# Substitutions in an antibody Fv against a transposase helix-turn-helix protein

The starting design is an antibody Fv that sits on a largely helical surface of its target, a transposase putative helix-turn-helix domain-containing protein from Actinomycetes. All structures and binding outcomes here are computed, and none comes from an experiment.

Target sequence: MLTGRRFQVEFTDEQAGYAEQVGAACRAVWNTGLEQRREYRRRGAWMSYGPQAHELAEAKAEQAWLKDVPGHCLQQTLMDLAKACREHGTFAVR

Starting design: VH: QVQLVQSGAEVKKPGASVKVSCKASGYTFTLYSHHWVRQAPGQGLEWMGRINLFYGFSKYAPRLQDRVTMTRDTSTSTVYMELSSLRSEDTAVYYCARSFFGSIDYWGQGTTVTVSS VL: DVVMTQSPLSLPVTLGQPASISCKSSQSLVLSNGYNLLNWFQQRPGQSPRRLIYEGSKRDSGVPDRFSGSGSGTDFTLKISRVEAEDVGVYYCMQYIQTPFTFGQGTRLEIK

Structure prediction before any mutation:
């Protein structure tokens, strides 16, 4: 019987540290982006991907913890958030 | 009910510094950027800078970046703007404002700073 | 820096008549996905500014429907379909596509 863990990519210590950085950044973008969308929805408004992505790009240029994270990963996180909010309703998304 | 309540008026001499406070309430403080915008008597609006609490960075207008510092105290939901080496042209009403993704949606009542010899 | 140019700078208007304010930017304010990063503010005499329009054309909550924003890219317009006495004040556009954020010079609306 094969376990899923036999097929995991093995990382060097440096690669594992970077993968954790990327994951943490994406989780932060998701969690805070979701809370911002929830606040907008409570006011009867809809926050869209474009404005969120623009602010993220500004932050990435200025912040060390975001600077080396691939911009595409962070943008995909916001696109996935936008899709989830459209499909399930903003307050249902976790 | 979003509120931004600023500290009281200040009179300063040239060369001094001023620190203006802005206490936020009615929203989740760390999810927003906070801006400082000033308006000299009879003049238009000048953006001074912002502190982005969502991603944790500050950006200042290049004309002011050597003299302005913006800080925050998350435990009291308060932002601060400090302007040093004051000159007479710094006489203005200083507004704090909140933004969501760059769009400013709420303004404080303003703080008058008068710089005179 | 993005330069924002408003016209006219002084706008006397008869009560009940329409008003139109132009705002032009030295650079495009539209994102590749179609969003225009432009605010319109109203500042009544002795008051703080108040947001009227965001994203170039979207009316803020509580703003009367006689206010409308239009335009894209570099050319934007604020219209008031029927001016009321409470509309007296100075109107500013602001770009928020890049720092430093910049305002137009302001348009003073007065009842003649």
């Amino acid at each position: 019987m094969l376990t899923g863990r036999r097929f995991q990519v093995e990382f060097t210590d440096e690669q594992a540290g970077y993968a954790e950085q990327v994951g943490a950044a994406c989780r932060a973008v998701w969690n805070t982006g979701l809370e911002q969308r929830r606040e907008y929805r409570r006011r009867g408004a809809w926050m869209s991907y474009g404005p969120q992505a623009h602010e993220l790009a500004e932050a990435k240029a200025e912040q060390a913890w975001l600077k080396d994270v691939p911009g595409h990963c962070l943008q995909q996180t916001l696109m996935d958030l936008a899709k989830a909010c459209r499909e399930h309703g903003t307050f249902a998304v976790r | 009910q979003v509120q931004l309540v600023q500290s009281g008026a200040e009179v300063k001499k040239p060369g001094a510094s001023v620190k203006v406070s802005c206490k936020a309430s009615g929203y989740t403080f760390t999810l927003y950027s906070h801006h400082w915008v000033r308006q000299a008597p009879g003049q238009g609006l000048e953006w001074m800078g912002r502190i982005n609490l969502f991603y944790g960075f500050s950006k200042y207008a290049p004309r002011l970046q050597d003299r302005v510092t913006m800080t925050r105290d998350t435990s009291t939901s308060t932002v601060y703007m400090e302007l040093s080496s004051l000159r007479s042209e710094d006489t203005a009403v200083y507004y704090c404002a909140r933004s969501f993704f760059g769009s400013i949606d709420y303004w404080g009542q303003g703080t008058t700073v008068t710089v005179s010899s | 820096d993005v330069v924002m140019t408003q016209s006219p700078l002084s706008l006397p208007v008869t009560l009940g008549q329409p008003a139109s304010i132009s705002c032009k930017s030295s650079q495009s304010l539209v994102l590749s996905n179609g969003y225009n990063l432009l605010n319109w503010f109203q500042q009544r005499p002795g008051q703080s500014p108040r947001r009227l329009i965001y994203e170039g054309s979207k009316r803020d909550s509580g703003v009367p429907d006689r206010f409308s924003g239009s335009g894209s890219g570099t050319d934007f317009t604020l219209k008031i379909s029927r001016v009321e006495a409470e509309d007296v004040g100075v109107y500013y556009c602001m770009q928020y596509i890049q720092t430093p954020f910049t305002f137009g010079q302001g348009t003073r609306l007065e009842i003649k």

Binder residues carry HC (heavy chain) or LC (light chain), and unprefixed residues belong to the target. Numbering is sequential along each chain and follows no antibody scheme.

The heavy chain supplies most of the interface. CDR-H1 lies along the helix bearing Thr32, Gln36 and Glu39, while CDR-H2 covers the stretch from Glu55 to Leu66. CDR-H3 reaches between Gln36, Met47 and Glu55. The light chain meets the segment from Ser48 to His54. Each mutant is built on the running best, initially the starting design, and compared with it.

## 1. LC N33L/Y96R

LC Asn33 in CDR-L1 grazes Tyr49 and Gly50, and LC Tyr96 in CDR-L3 just reaches His54. The mutant is predicted to bind worse and is dropped. The model cannot place it reliably, so there are no new contacts to explain the result. Either a hydrophobic leucine in a polar spot or an arginine near His54 could be responsible.

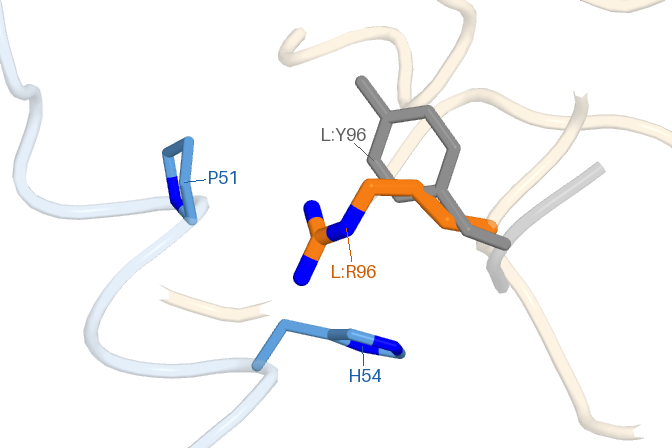
LC Y96R near Pro51 and His54, with the old side chain gray, the new one orange and target residues blue. Each close-up shows one of several predicted models, with close polar atoms joined by dashes; the text follows the consensus of the predictions, so the two can differ.

## 2. HC G56D / LC Y35T

HC Gly56 in CDR-H2 makes a backbone hydrogen bond to Gln63. LC Tyr35 in CDR-L1 hydrogen-bonds to Ser48 and lies over Ser48, Gly50 and Pro51. Predicted affinity rises, and this mutant becomes the running best.

HC Asp56 keeps the backbone bond, while LC Thr35 only brushes Pro51. HC Leu31 loses Thr32, and HC Tyr55 loses a backbone bond to Trp65. These thinner contacts do not explain the gain.

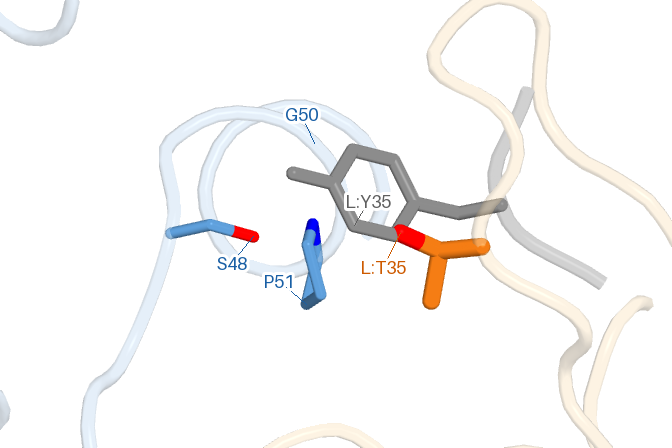
LC Y35T beside Ser48, Gly50 and Pro51.

## 3. HC Y55S / LC I97F

HC Tyr55 in CDR-H2 nestles against Leu56, Ala59, Trp65 and Leu66, with a backbone hydrogen bond to Gln63. LC Ile97 in CDR-L3 makes a backbone bond to His54. The pair is predicted to be severely damaging and is discarded. No dependable pose emerges. Serine probably leaves the hydrophobic patch uncovered, though the bulkier phenylalanine could also disturb CDR-L3.

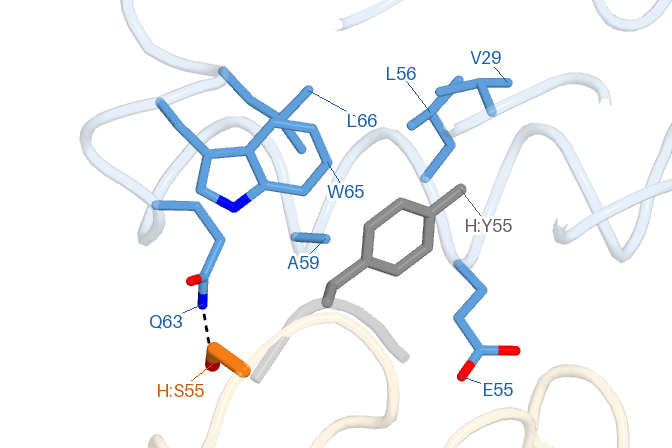
HC Y55S among Leu56, Ala59, Trp65 and Leu66.

## 4. HC Y55D / LC I97V

The same residues change: HC Tyr55 on the patch around Trp65, and LC Ile97 beside His54. Predicted affinity falls sharply, so the running best stands. The pose is again uncertain. Isoleucine to valine is a mild change, which makes aspartate the likelier cause: it would bring a negative charge to a nonpolar patch bordered by glutamates.

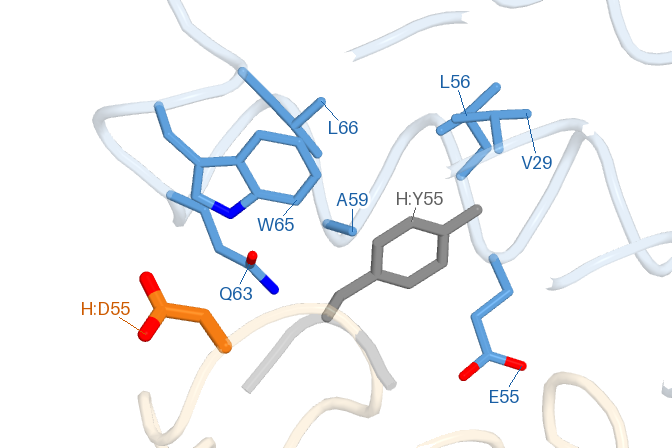
HC Y55D with Glu55, Leu56, Ala59, Trp65 and Leu66.

## 5. HC Y32R / LC F101I

HC Tyr32 in CDR-H1 rests on Glu39 and hydrogen-bonds to it, while LC Phe101 in CDR-L3 has marginal contact with Glu58. By the model, this mutant is less likely to bind, and it is not kept. Neither new residue holds a steady contact with the target. Although arginine could in principle pair with Glu39, its charge apparently does not replace the fit of the tyrosine.

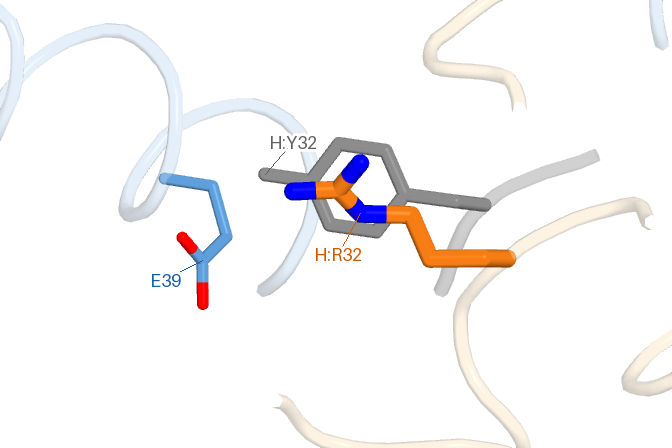
HC Y32R next to Glu39.

## 6. HC R50N/F57K

In CDR-H2, HC Arg50 forms a salt bridge with Glu58, and HC Phe57 lies across Glu58, Ala59, Glu62 and Gln63. The substitutions are computed to be strongly unfavorable and are left behind. The model finds no trustworthy pose. Neutral asparagine cannot keep the salt bridge, and lysine lacks a flat face to lay on the helix, so both may contribute.

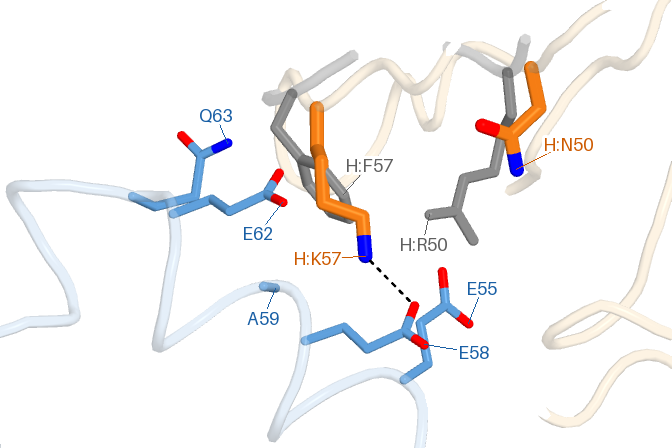
HC R50N/F57K facing Glu58, Ala59, Glu62 and Gln63.

## 7. HC F100L/F101L

In CDR-H3, HC Phe100 contacts Gln36, Glu39, Tyr40 and Met47. HC Phe101 sits among Gln36, Met47, Pro51, Gln52 and Glu55. This mutant is predicted to bind far better, and both leucines are carried forward.

HC Leu101 keeps all the partners of the ring it replaces, and HC Leu100 gives up only Met47. LC Thr35 now settles on Pro51 and LC Tyr54 on Tyr40, although HC Phe57 loses Gln63. Smaller hydrophobic side chains may fit the central space better and let the light chain come closer.

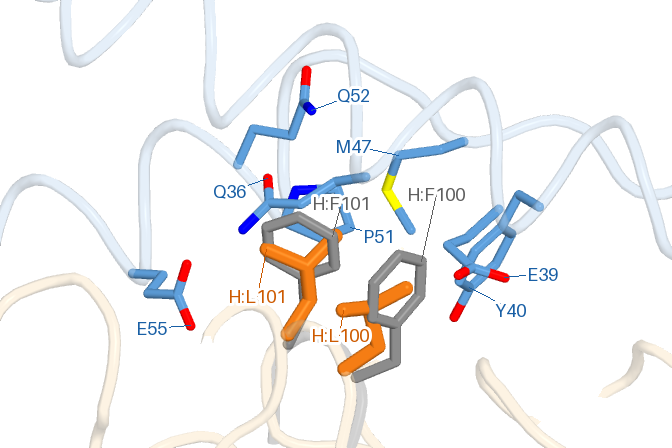
HC F100L/F101L with Gln36, Tyr40, Met47, Pro51 and Glu55.

## 8. HC L31A/L101F

HC Leu31 in CDR-H1 leans on Glu35 and Glu39, and HC Leu101 fills the space between Gln36, Met47 and Glu55. Predicted affinity falls steeply, and both positions stay leucine.

HC Ala31 trades that packing for a backbone bond to Gln36, and HC Thr28 gains a hydrogen bond to Glu35. HC Phe101 touches the same residues as leucine did, but HC Leu100 loses Glu39. Crowding by the ring would agree with mutant 7, though the shortened CDR-H1 side chain may matter too.

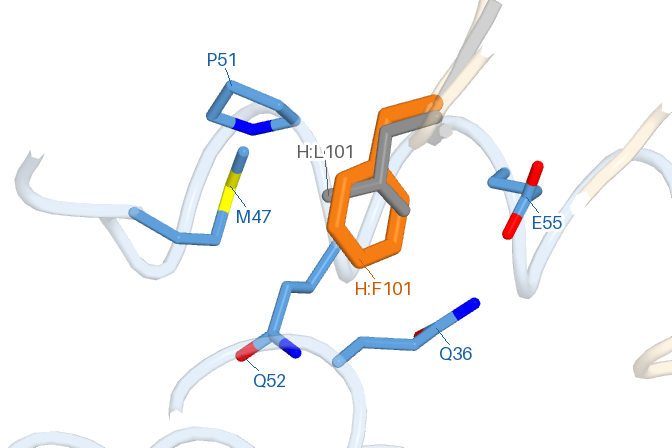
HC L101F among Gln36, Met47, Pro51, Gln52 and Glu55.

## 9. HC Y55K/L101V

HC Tyr55 covers Glu55 and the hydrophobic patch around Trp65, and HC Leu101 also reaches Glu55 from its central site. The pair is predicted to be tolerated, with no clear gain, so the running best is unchanged.

HC Lys55 touches only Trp65, and HC Val101 keeps every partner except Glu55. CDR-H2 rearranges its contacts: HC Asn52 switches from Glu55 to Glu62, HC Arg50 adds a salt bridge to Glu62, HC Phe54 moves from Ala28 to Trp65, and HC Asp56 releases Gln63. The new interactions may offset the missing ring.

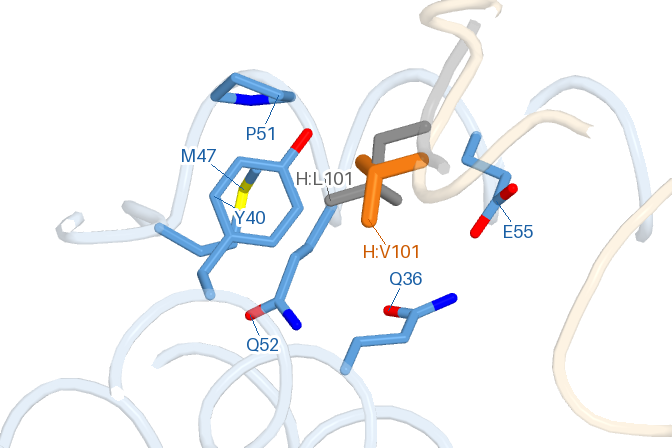
HC L101V with Gln36, Met47, Pro51, Gln52 and Glu55.

## 10. HC F54P / LC N33D

HC Phe54 in CDR-H2 lies against Ala28 and Thr32, while LC Asn33 skims Ser48, Gly50 and Pro51. The change is computed to be favorable and gives a new running best.

LC Asp33 hydrogen-bonds to Ser48 and the backbone of Gly50. HC Pro54 makes only faint contact with Thr32 and Gln36, but HC Tyr55 gains Thr32 and HC Leu31 gains Gln36. Gly50 lies near the start of a helix, where free backbone NH groups suit a carboxylate. That may help, as may a stiffer CDR-H2, but the two effects cannot be separated.

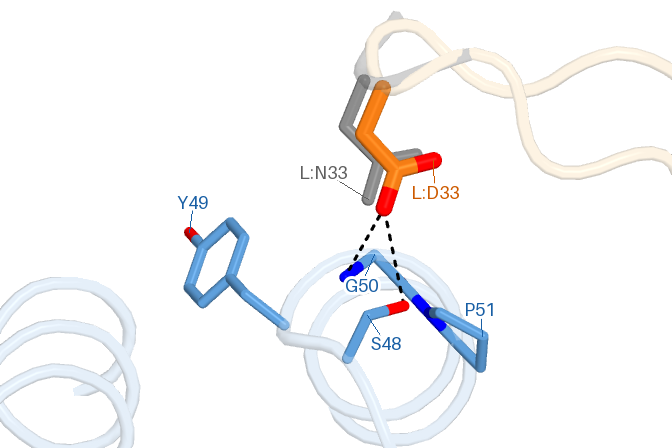
LC N33D beside Ser48, Tyr49, Gly50 and Pro51.

## 11. HC R50K / LC Y54F

HC Arg50 pairs with Glu58, and the framework residue LC Tyr54 rests on Tyr40. Predicted affinity stays about level, and neither substitution is adopted. HC Lys50 preserves the salt bridge, LC Phe54 touches Tyr40 and Ala45, and LC Lys58 gains a hydrogen bond to the Trp46 backbone. A positive charge at the first site and a ring at the second seem sufficient.

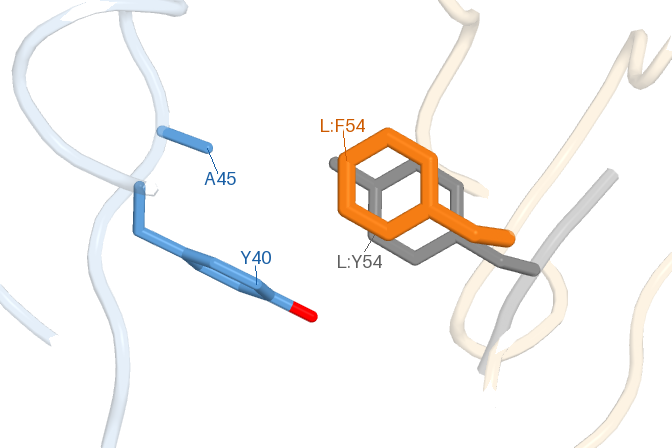
LC Y54F near Tyr40 and Ala45.

## 12. HC Y32F/Y55R

HC Tyr32 hydrogen-bonds to Glu39 and Arg43. HC Tyr55 spans Thr32, Glu55, Leu56, Ala59, Trp65 and Leu66. The model makes this mutant much less likely to bind, and it is set aside.

HC Phe32 still rests on Glu39 but forms neither hydrogen bond, and HC Arg55 scarcely reaches Trp65. HC Asn52 and HC Asp56 also lose their bonds, and a new salt bridge from LC Asp60 to Arg43 apparently cannot compensate. Since lysine is tolerated at HC position 55 in mutant 9, positive charge alone is an unlikely explanation. Lost packing and the missing HC Tyr32 hydroxyl may both count.

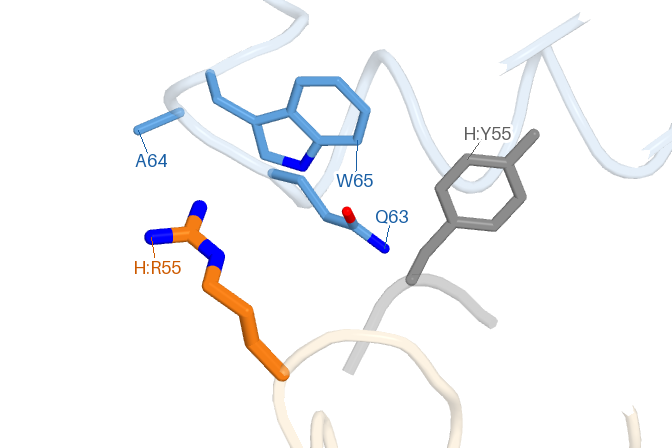
HC Y55R near Gln63, Ala64 and Trp65, with the old binder laid onto the new pose.

## 13. HC L31R/L101H

HC Leu31 runs along Glu35, Gln36 and Glu39, and HC Leu101 occupies the central site by Met47 and Pro51. The mutant is predicted to bind worse and is not retained.

HC Arg31 forms a salt bridge with Glu35, HC His101 hydrogen-bonds to Gln36 and Glu55, and HC Arg98 pairs with Glu39. HC Tyr32 loses its bond to Arg43. The added polar contacts may fail to repay the cost of stripping water from these groups.

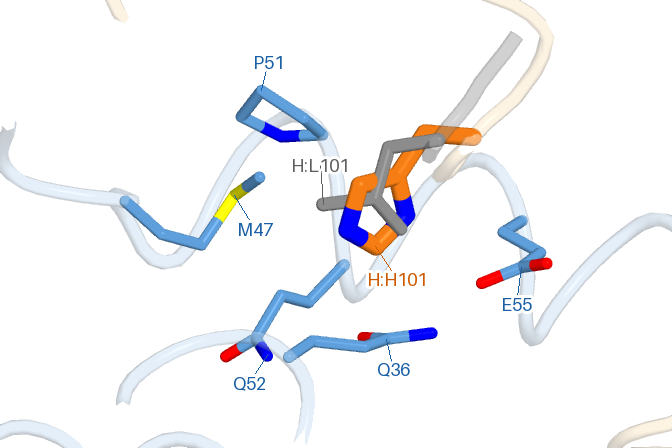
HC L101H among Gln36, Met47, Pro51, Gln52 and Glu55.

## 14. LC D33T/E55F

LC Asp33 bonds to Ser48 and Gly50, while LC Glu55 in CDR-L2 lightly touches Tyr40 and Pro51. The pair is computed to be roughly neutral, leaving the running best in place. LC Thr33 lies against Tyr49 and Gly50, LC Phe55 covers Met47 and Pro51, and HC Leu100 gains a backbone bond to Tyr40. The added packing plausibly balances the lost aspartate bonds.

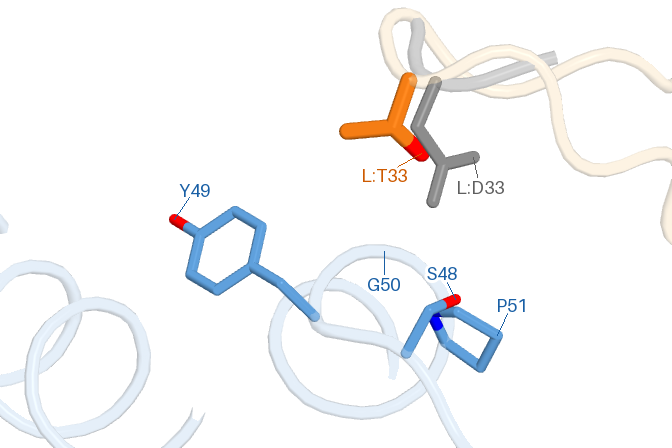
LC D33T with Ser48, Tyr49, Gly50 and Pro51.

## 15. HC F57Y/R98K

HC Phe57 lies on Glu58, Ala59 and Glu62, and HC Arg98 in CDR-H3 sits near the similarly charged Arg43. Predicted binding hardly changes, so the mutant is not carried forward. HC Tyr57 keeps the packing and adds a hydrogen bond to Glu58, perhaps worth little in competition with water. HC Lys98 leaves a positive charge beside Arg43, so any repulsion probably persists.

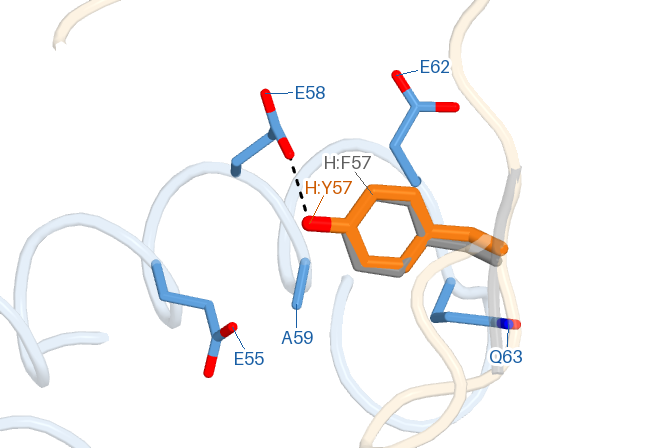
HC F57Y beside Glu58, Ala59 and Glu62.

## 16. HC L31V / LC T35N

HC Leu31 contacts Glu35, Gln36 and Glu39, and LC Thr35 rests on Pro51. This pair is predicted to be tolerated without advantage, and the running best holds. HC Val31 keeps the same partners. LC Asn35 stays on Pro51 and bonds to Ser48, but LC Asp33 loses its own bond there, while HC Leu100 exchanges Glu39 for Gln36. These look like even trades.

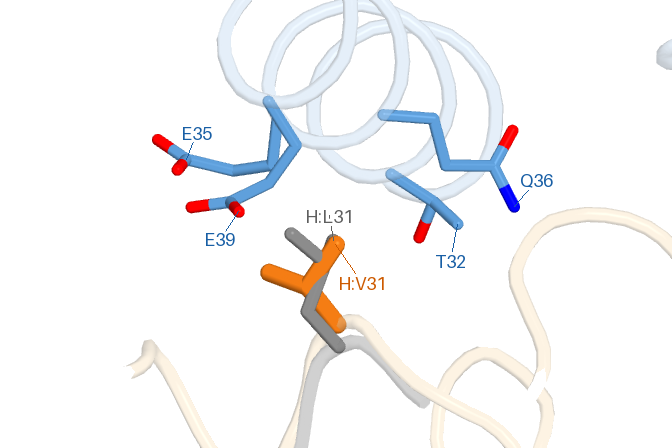
HC L31V along Thr32, Glu35, Gln36 and Glu39.

## 17. HC Y55N / LC L37S

HC Tyr55 covers the patch around Trp65, and LC Leu37 in CDR-L1 presses against His54. Predicted affinity falls, and the mutant is dropped. Neither new residue keeps a stable target contact. The pose shifts, and hydrogen bonds to Arg43, Glu55 and Gln63 disappear, although HC Arg50 gains a salt bridge to Glu62. Small polar side chains probably cannot supply the packing that holds the Fv in position.

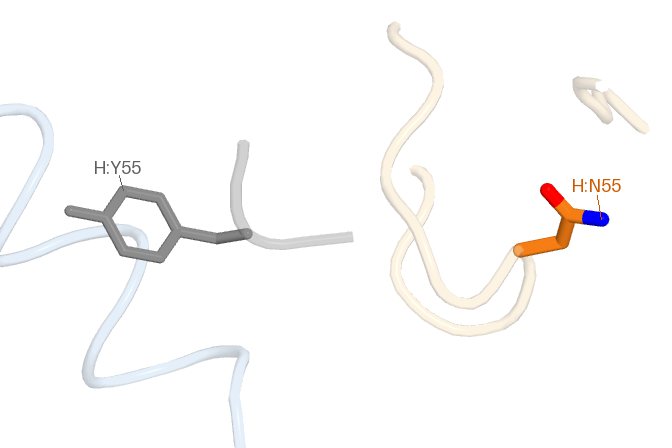
HC Y55N, with the old binder laid onto the new pose and no target residue near enough to draw.

## The final design and what the target favors

The best design overall is mutant 10, which carries HC F54P/G56D/F100L/F101L and LC N33D/Y35T. It is predicted to bind far better than the start, and its interface is modelled with confidence.

Final design: VH: QVQLVQSGAEVKKPGASVKVSCKASGYTFTLYSHHWVRQAPGQGLEWMGRINLPYDFSKYAPRLQDRVTMTRDTSTSTVYMELSSLRSEDTAVYYCARSLLGSIDYWGQGTTVTVSS VL: DVVMTQSPLSLPVTLGQPASISCKSSQSLVLSDGTNLLNWFQQRPGQSPRRLIYEGSKRDSGVPDRFSGSGSGTDFTLKISRVEAEDVGVYYCMQYIQTPFTFGQGTRLEIK

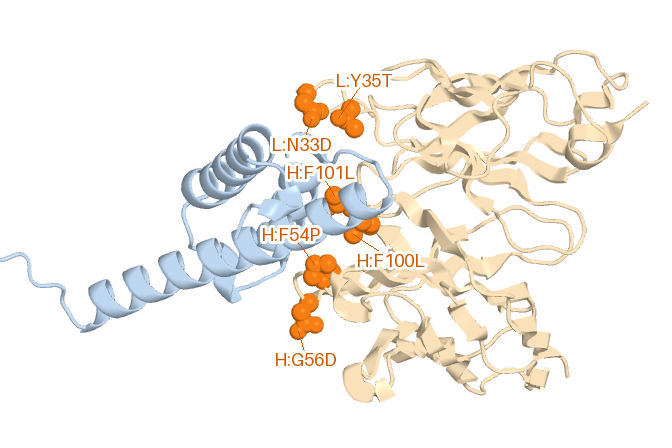
The final complex, with the target pale blue, the binder pale orange and side chains that differ from the start as orange spheres.

Every mutant changes two residues, so preferences at single positions are inferences. At the center, the predictions favor moderately sized aliphatic side chains: leucines at HC positions 100 and 101, with valine tolerated at 101. They also favor leucine or valine at HC 31, tyrosine at HC 55 over Leu56, Trp65 and Leu66, and an aromatic ring at HC 57.

Around this core, the predictions favor a positive residue at HC 50 for Glu58, and tyrosine at HC 32 for Glu39 and Arg43. Aspartate at LC 33 suits Ser48 and Gly50, though threonine is tolerated alongside LC Phe55. Threonine or asparagine serves at LC 35, and LC Leu37 supplies packing against His54. The salt bridges from HC Lys59 to Glu62 and HC Asp105 to Arg43 remain untested.

The predictions argue against small polar or acidic residues at HC 55, where only lysine is tolerated, in a mutant with rearranged contacts. They also disfavor mutants with phenylalanine or histidine at HC 101, with alanine or arginine at HC 31, or with both the HC 50 charge and the HC 57 ring removed. Extra hydrogen bonds and salt bridges do not reliably raise predicted affinity, especially when they replace well-fitted hydrophobic side chains.